Substitutions in a minibinder against a DUF4846 protein

The surface this binder covers, on a DUF4846 domain-containing protein from Alphaproteobacteria, consists mostly of loops that mix aromatic, methionine and polar side chains. The binder is helical and 64 residues long. All structures and binding outcomes here are computed, not measured.

Target sequence: MISRRFLLAGTIATLPMAAWSHTTAAQSAEWPAPEWLAGPALDTLVDRFPAPAGFQRLSTTSNTFGEWLRQLPLRPAGEPVRLYDGRLKPDQSGVAAVIDIDVGRTNLQQCADAIIRLRAEYLRATKRLSEIAFHFTSGDLYAYADWLAGRRPLVQGNMVSWTSVGPKTDTRRGFRSWLDIIFTYAGSVSLQRELVQLRDPSAFEPGDVLIQPGMPGHAVLIVDVVVNPGTGERRALLLQSFMPAQNIHVLNNPGGGAWYRITGEKEIVTPEWTFAPADLRRFPER

Starting binder: MTRAEKAKKYILKIFDYFYKKGDLLSAHLSAKAYFEVYFMPEKVIEYEKKYKELSKKHNIIDFE

Co-folded model of the target and the binder:
């Protein structure tokens, strides 16, 4: 109902009624509005980052994580990255765009957590709540279904024990509370275990991850891919959070623009971390 | 030695202790605390106290 008002704005004789809800372009816009925002995204990743000359967007399967990422909401152009406490990120030169998603007021949502956050939000948006689960660095699994059953971890060293005293209702606040528990105890070491290494690094897709596990390690997310149809060359947009917890953002390429080659390079040099094609991994389910 | 330098030193000893024991979760949390002392000066007192107590609990040699 609300979306119909916007389809008809300012066009008296031009927009056919059949086009307003069901066109090919509307297929990408059929994703639910981001639950963390009050309304639909006004500007999205795919809209702000057109394919470079000679390239076209890689065709991907509908309803996948990679397709969902293309519709990520962006803050207005030129807005800076801020840390969890409101301070400006000292060096903004590596920032191409800021994702319009909350960080929280604690130093939690960092590097690997940005990828965990977006994966969990995708699974929630597609009604796949039973698939939302991540391992702690200890190896213990904590599913959102466990949180909904009232289970809460008590962590003492590498030992995790469980209570059953939490609320048992599915709410936005509850989901964010579960995420904060995951962010506390998961990291790049445990996230890498969730992922499968790509056999062919040249076949990277939206939703793939560059990850080096460690203490600290780092991870960045491939949020879009374009291909030159004449050569088969692919390029990627990359996304991160960092230390301390900060706005999730699309990376500028130190070599120019925002698009990264990924393959054909020995190293993938990002503003704050260097990767290699062998660091490419993928969630086992799309 | 400053309080921040003491905190970092306790945290690194605790990190090494847990990492060598294969307690990767405790090592992970200690590594996060180390970088928080660098980026979050308000954590220095809390982390000096916490990691000093952990050092005593695990019989790690204290600093002079």
């Amino acid at each position: 109902m609300i979306s119909r008002r916007f389809l008809l704005a300012g066009t008296i004789a031009t927009l056919p009624m059949a086009a307003w809800s069901h066109t090919t372009a509307a297929q990408s816009a059929e994703w639910p509005a981001p639950e963390w925002l009050a309304g639909p995204a006004l500007d999205t990743l795919v809209d702000r980052f057109p394919a470079p000359a000679g390239f076209q967007r890689l065709s991907t399967t509908s309803n996948t994580f990679g397709e969902w990422l293309r519709q990520l909401p962006l803050r207005p152009a030129g807005e800076p990255v801020r840390l969890y406490d409101g301070r400006l990120k000292p060096d903004q030169s590596g920032v191409a765009a800021v994702i319009d998603i909350d960080v929280g007021r604690t130093n939690l949502q960092q590097c690997a957590d940005a990828i965990i956050r977006l994966r969990a939000e995708y699974l929630r948006a597609t009604k796949r709540l039973s698939e939302i689960a991540f391992h702690f660095t200890s190896g213990d699994l904590y599913a959102y279904a466990d949180w909904l059953a009232g289970r809460r971890p008590l962590v003492q060293g590498n030992m995790v024990s469980w209570t059953s005293v939490g609320p048992k209702t599915d709410t936005r606040r509850g989901f964010r509370s579960w995420l904060d528990i995951i962010f506390t105890y998961a990291g790049s070491v445990s996230l890498q275990r969730e992922l499968v290494q790509l056999r062919d690094p040249s076949a990277f897709e939206p939703g793939d991850v560059l990850i080096q596990p460690g203490m600290p390690g780092h991870a960045v997310l491939i949020v879009d891919v374009v291909v030159n149809p004449g050569t088969g060359e692919r390029r990627a947009l990359l996304l991160q959070s960092f230390m301390p917890a900060q706005n999730i953002h699309v990376l500028n390429n130190p070599g120019g623009g925002a698009w990264y080659r990924i393959t054909g390079e020995k190293e993938i040099v990002t503003p704050e971390w260097t990767f290699a094609p062998a660091d490419l991994r993928r969630f086992p389910e799309r | 030695m400053t309080r921040a330098e003491k905190a970092k030193k306790y945290i690194l000893k605790i990190f090494d202790y847990f990492y060598k024991k294969g307690d990767l979760l405790s090592a992970h949390l200690s590594a996060k605390a180390y970088f928080e002392v660098y980026f979050m000066p308000e954590k220095v007192i809390e982390y000096e106290k916490k990691y000093k107590e952990l050092s005593k609990k695990h019989n790690i040699i204290d600093f002079e």

Each mutant is made from, and compared with, the incumbent, the best design so far. Residues belong to the binder unless marked as the target's.

1. What does L24N+S26Y+A31L+F35V do? Prediction: A large loss, with no reliable binding pose. In the starting design, helix 2 rests L24 against target M215 and F35 against target P216 and M243. A polar asparagine and a shorter valine may weaken this nonpolar cover, though added bulk at 26 and 31 could also interfere.

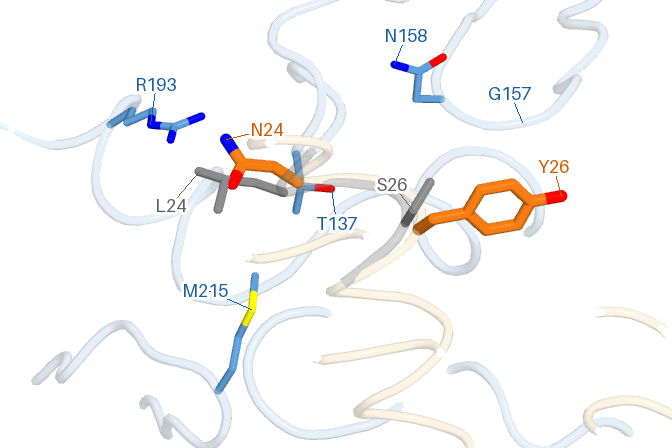
L24N and S26Y near target N158 and M215, with old side chains gray, new ones orange and target residues blue. Here and below, any dashes link polar atoms that lie close in one sampled model; the description keeps to bonds found in a majority of the models.

2. How does D23N+H28F fare? Prediction: It underperforms badly in silico and cannot be placed with confidence. Loop residue D23 touches target N158, while H28, on helix 2, nestles among target T137, Y185 and M215 and hydrogen-bonds to the backbone of target A186. Phenylalanine keeps a ring but cannot make that bond.

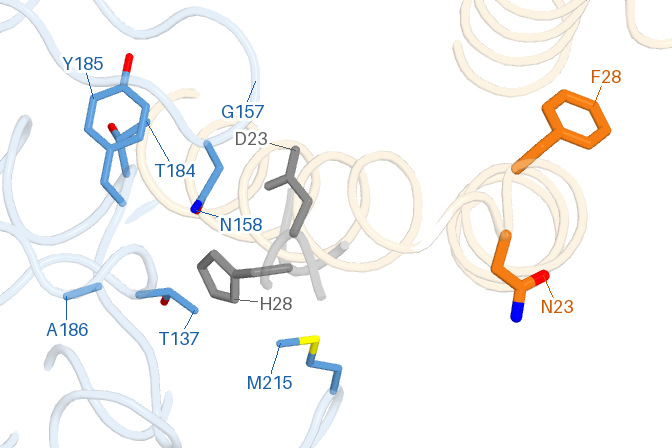
H28F and D23N overlaid on the earlier pose, near target N158, Y185 and A186.

3. What follows from A27L+H28M+E36Y+F39Y? Prediction: The calculation strongly disfavors it, leaving the pose uncertain. The histidine ring goes, as does the E36 carboxylate that hydrogen-bonds to target N107, and F39 gains a hydroxyl beside target M243 and P244. Any of these could contribute.

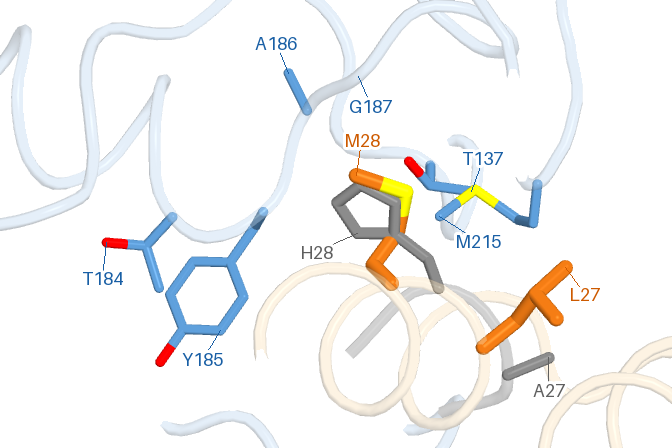
H28M and A27L with target T137, Y185 and M215.

4. How does F18Y+H28F compare? Prediction: It is a far poorer predicted binder, without a dependable pose. F18, on helix 1, has no stable target contact, so suspicion falls on the loss of H28 and its hydrogen bond, although neither substitution is tested alone.

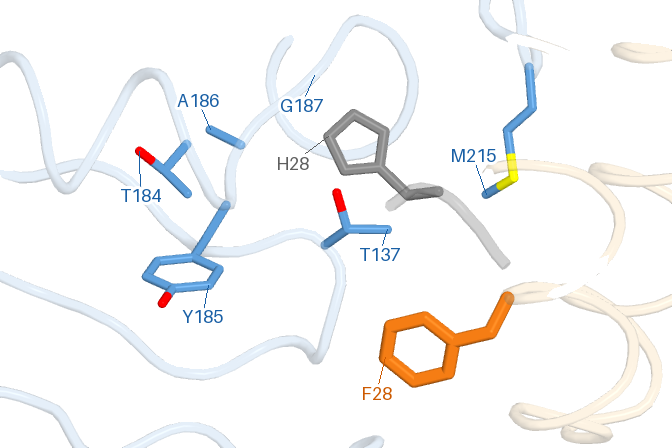
H28F overlaid on the earlier pose, beside target Y185 and A186.

5. What is the effect of A7L+M40Q? Prediction: It outperforms the start in silico and becomes the incumbent. Loop residue M40 lies against target Y84 and N107; glutamine instead hydrogen-bonds to target Y84 and D85 while touching target Y84 and P244. Nearby, E42 gains a salt bridge to target R87, and K43 bonds to target Y84 and pairs with target D85. An amide seems to suit this polar patch, though L7, which has no lasting target contact, could help indirectly.

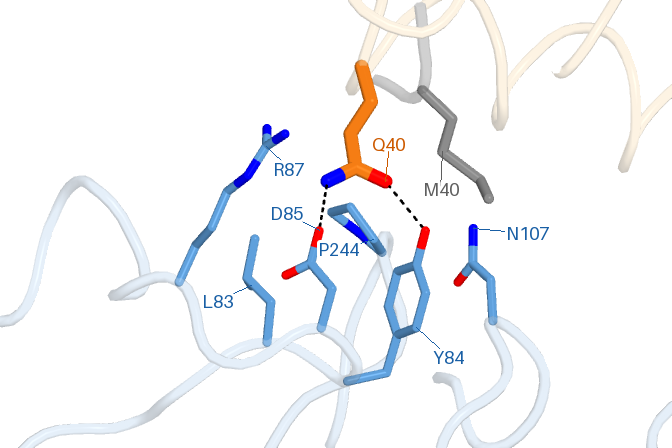
M40Q among target Y84, D85, N107 and P244.

6. Where does F18Y+K32E+F39T+E42D lead? Prediction: To a large loss and an unresolved pose. Glutamate cannot donate the hydrogen bonds K32 makes to the backbone of target F183 and T184. Threonine removes the ring lying on target M243 and P244, and aspartate shortens the reach toward target R87.

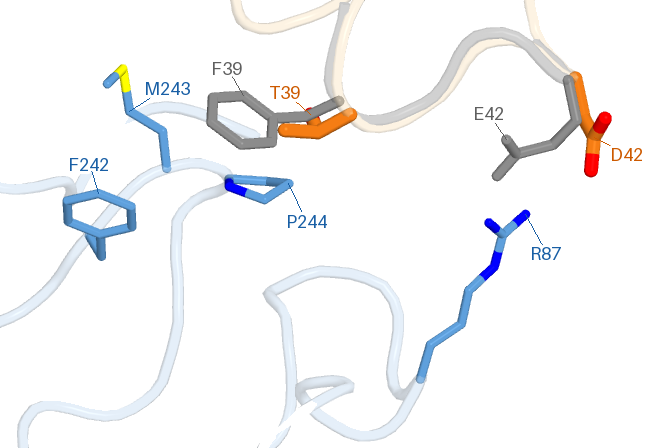
F39T and E42D overlaid on the earlier pose, with target R87, M243 and P244.

7. What about H28N+L29M+E36Q+Q40H? Prediction: It is heavily disfavored by the calculation, which settles on no trustworthy complex. H28 and L29 both lean on target Y185, while E36 and Q40 supply hydrogen bonds farther along the interface. With both regions altered, the cause cannot be narrowed down.

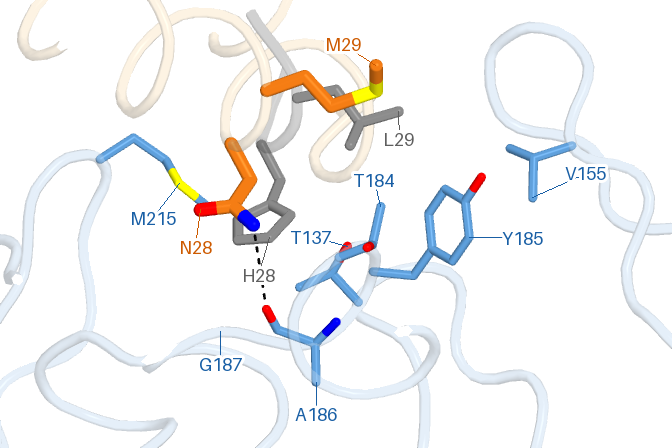
H28N and L29M around target Y185 and M215.

8. How does L24R+H28W perform? Prediction: It underperforms in silico. Arginine trades leucine's contact with target M215 for hydrogen bonds to the backbone of target T137 and S138, but brings its positive charge near target R193. Tryptophan keeps the bond to target A186 while losing contact with target T184 and Y185. Repulsion or poorer packing may outweigh the new bonds.

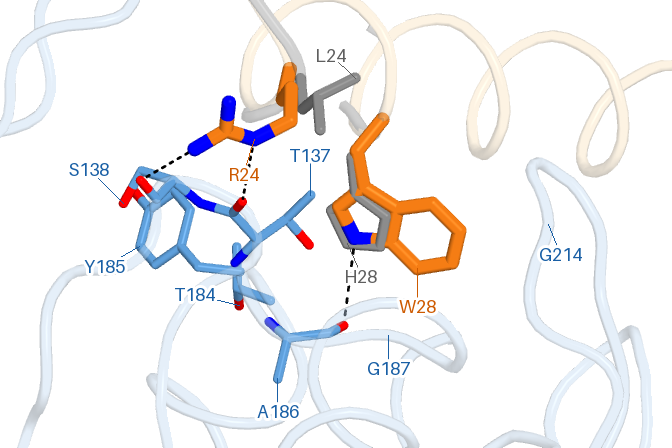
H28W and L24R with target T137, S138, Y185 and A186.

9. What happens with D23V+E36D+Q40I+E42K? Prediction: Binding is predicted to diminish sharply, and no clear pose emerges. Isoleucine cannot reproduce Q40's hydrogen bonds to target Y84 and D85, and lysine reverses the charge facing target R87. Both plausibly disrupt the polar network.

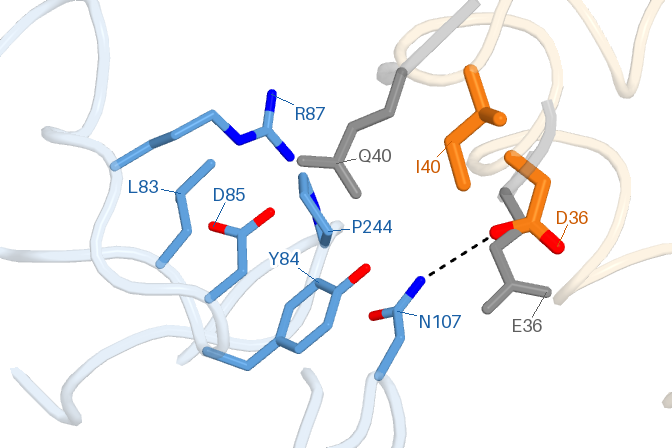
Q40I and E36D near target Y84, D85 and N107.

10. What comes of K43W+K57R? Prediction: A large loss. K43 hydrogen-bonds to target Y84 and forms a salt bridge with target D85, whereas tryptophan finds no lasting partner. Those links may matter more than relieving K43's like-charge approach to target R87. Position 57 also stops grazing target G157, and L24 leaves target M215.

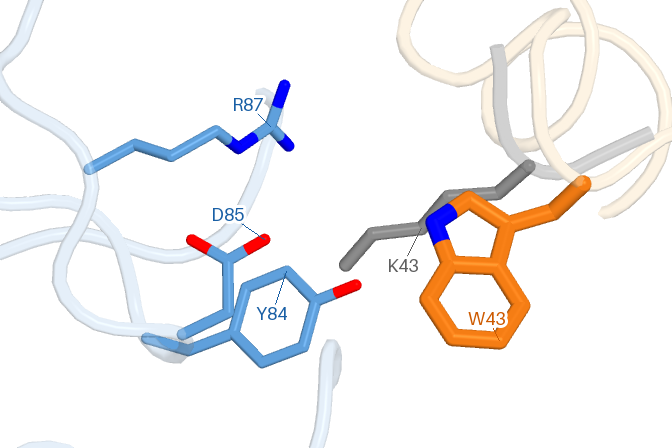
K43W beside target Y84, D85 and R87.

11. How does F18Y+D23N+A31S+K32T fare? Prediction: It is predicted to boost binding greatly and becomes the incumbent. N23 keeps aspartate's contact with target N158 and adds a hydrogen bond to its backbone, plausibly because an amide can donate one. S31 still touches target M215, while Y18 and T32 make no stable contact, so K32's backbone bonds appear dispensable here. Elsewhere, L25 and H58 reach target V155, and Y47 bonds to target Y84 as Q40 loses its packing there. No single substitution can take the credit.

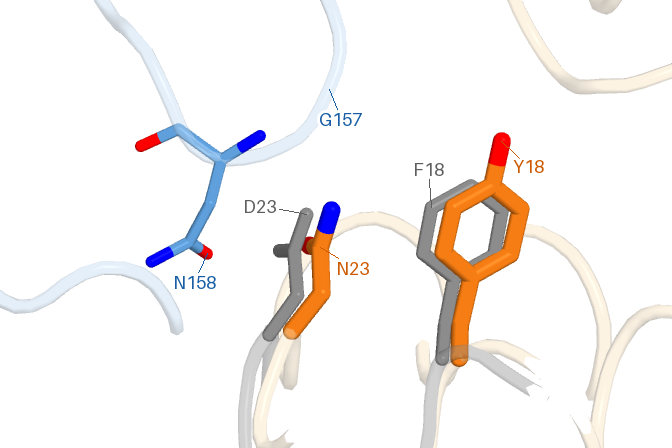
D23N and F18Y with target G157 and N158.

12. What does F15Y+L24D+A27V+F39S do? Prediction: It falls far behind in silico, its placement uncertain. F15 and L24 flank target M215, and F39 covers target F242, M243 and P244. A charged aspartate and a small serine are probably poor partners for these nonpolar surfaces.

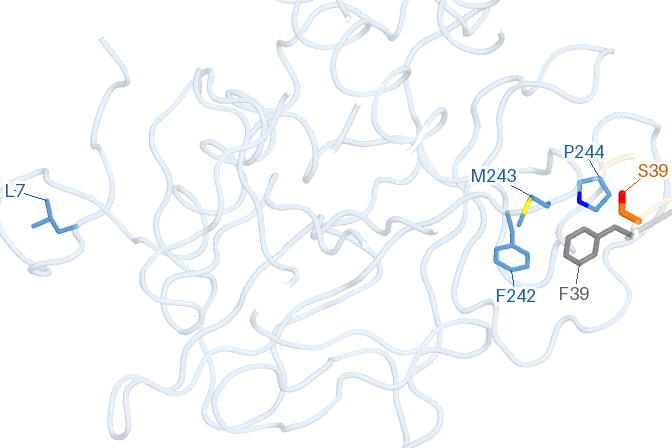
F39S facing target F242, M243 and P244.

13. How does N23T+L24F+L29F+K57Q compare? Prediction: It is a much poorer predicted binder, with no convincing pose. Threonine removes the amide that bonds to target N158. The phenylalanines remain hydrophobic but may fit less well than the leucines against target M215 and Y185.

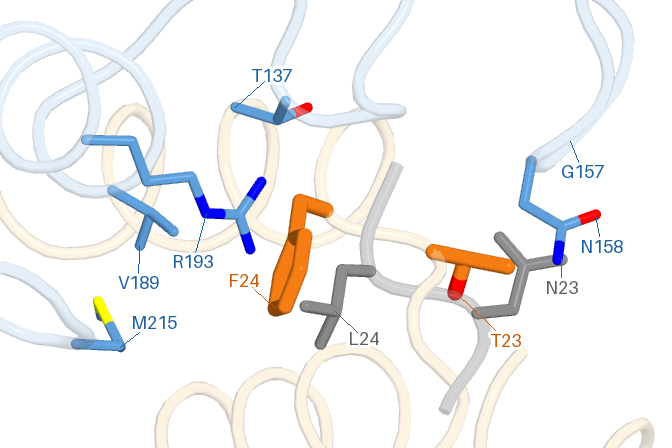
L24F and N23T near target N158, R193 and M215.

14. What is the effect of S31A+E36D? Prediction: The calculation strongly disfavors it. Alanine only brushes target M215, where serine sits closely. Aspartate retains the hydrogen bond to target N107, but its shorter reach may shift the binder: F39 loses target F242, and K43 its salt bridge to target D85. New contacts from S26 and Q40 apparently do not compensate.

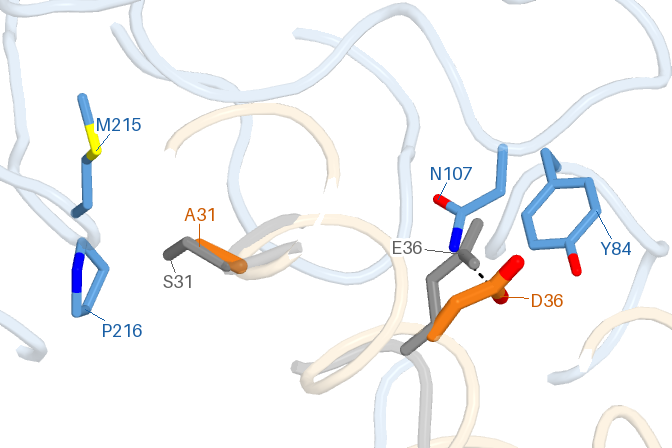
E36D and S31A with target N107 and M215.

15. What about H28F+T32K? Prediction: It underperforms in silico. Phenylalanine keeps histidine's packing partners but lacks its bond to target A186. Lysine regains the backbone bonds to target F183 and T184, yet F39 again loses target F242 and K43 its salt bridge. The result fits a preference for histidine at 28, without isolating it.

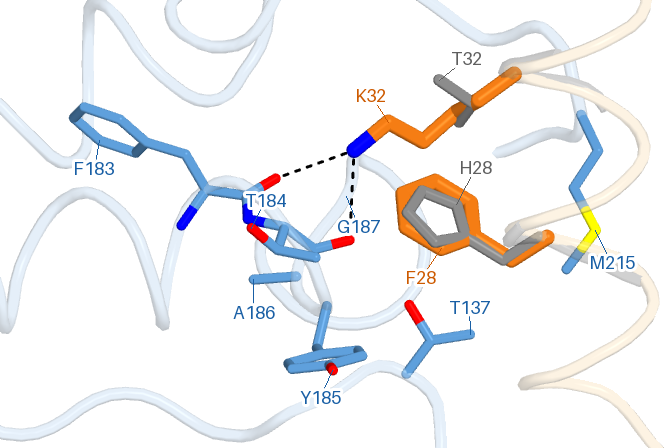
H28F and T32K along target F183, T184, Y185 and A186.

16. Where does L29W+Q40K+K50S+H58F lead? Prediction: To a large loss, with the pose in doubt. H58, on helix 3, lies against target V155 and Y185 and hydrogen-bonds to that tyrosine, which a phenylalanine side chain cannot do. Tryptophan may crowd the same tyrosine, and lysine replaces the amide bonded to target Y84 and D85.

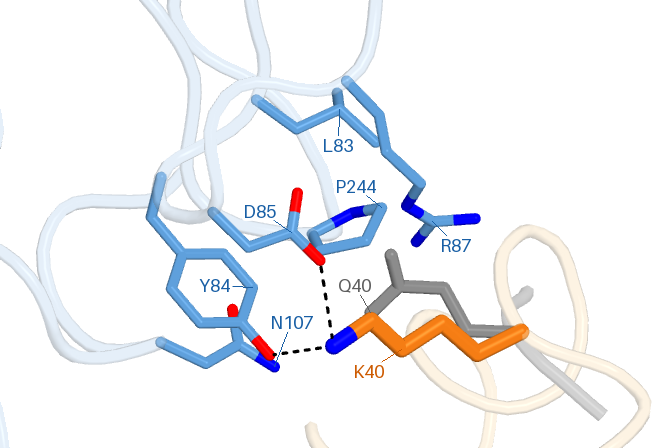
Q40K near target Y84, D85 and R87.

17. What happens with S30I+H58Y? Prediction: Binding is predicted to diminish greatly. Tyrosine preserves histidine's contacts, and position 30 has no stable ones before or after, so the direct contacts do not explain it. A wider shift is possible, since S31 loses target M215, Y47 its bond to target Y84, and N59 its contact with target Q156.

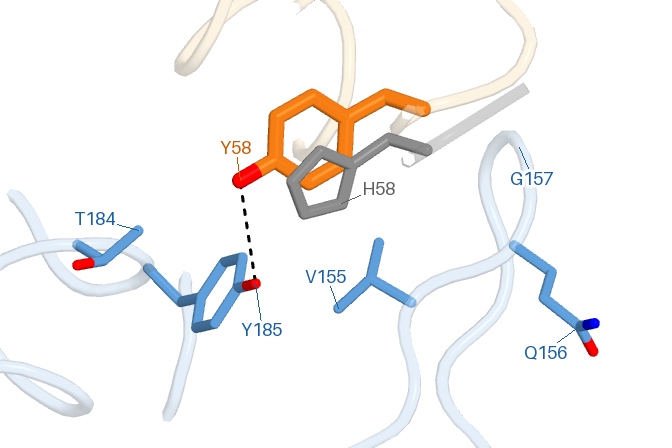
H58Y beside target V155, G157 and Y185.

The best design overall is mutant 11, a far better predicted binder than the start, with a confidently modelled interface. It carries A7L+F18Y+D23N+A31S+K32T+M40Q.

Final binder: MTRAEKLKKYILKIFDYYYKKGNLLSAHLSSTAYFEVYFQPEKVIEYEKKYKELSKKHNIIDFE

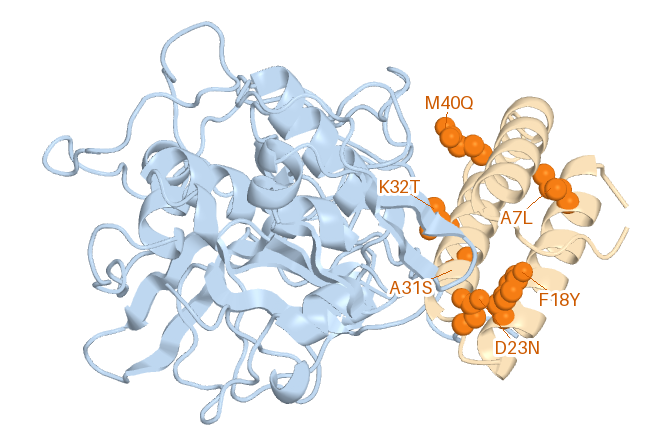
The final complex, with the target pale blue, the binder pale orange and side chains that differ from the start as orange spheres.

What does this target want from a binder? Every mutant combines substitutions, so preferences at single positions are inferences. The predictions favor nonpolar cover: F15 and L24 on target M215, with a small serine at 31 alongside, leucines at 25 and 29 on target Y185, and phenylalanines at 35 and 39 around target M243. They also favor histidines at 28 and 58, whose compact rings both pack and hydrogen-bond near target Y185.

Around these, the predictions favor well-matched polar groups: an amide at 23 for the backbone of target N158, glutamate at 36 for target N107, Q40 and K43 for target Y84 and D85, and an acid at 42 for target R87. They argue against replacing either histidine, putting charge or aromatic bulk at 24, shrinking the rings at 35 and 39, shortening E36, or placing hydrophobic side chains at 40 and 43.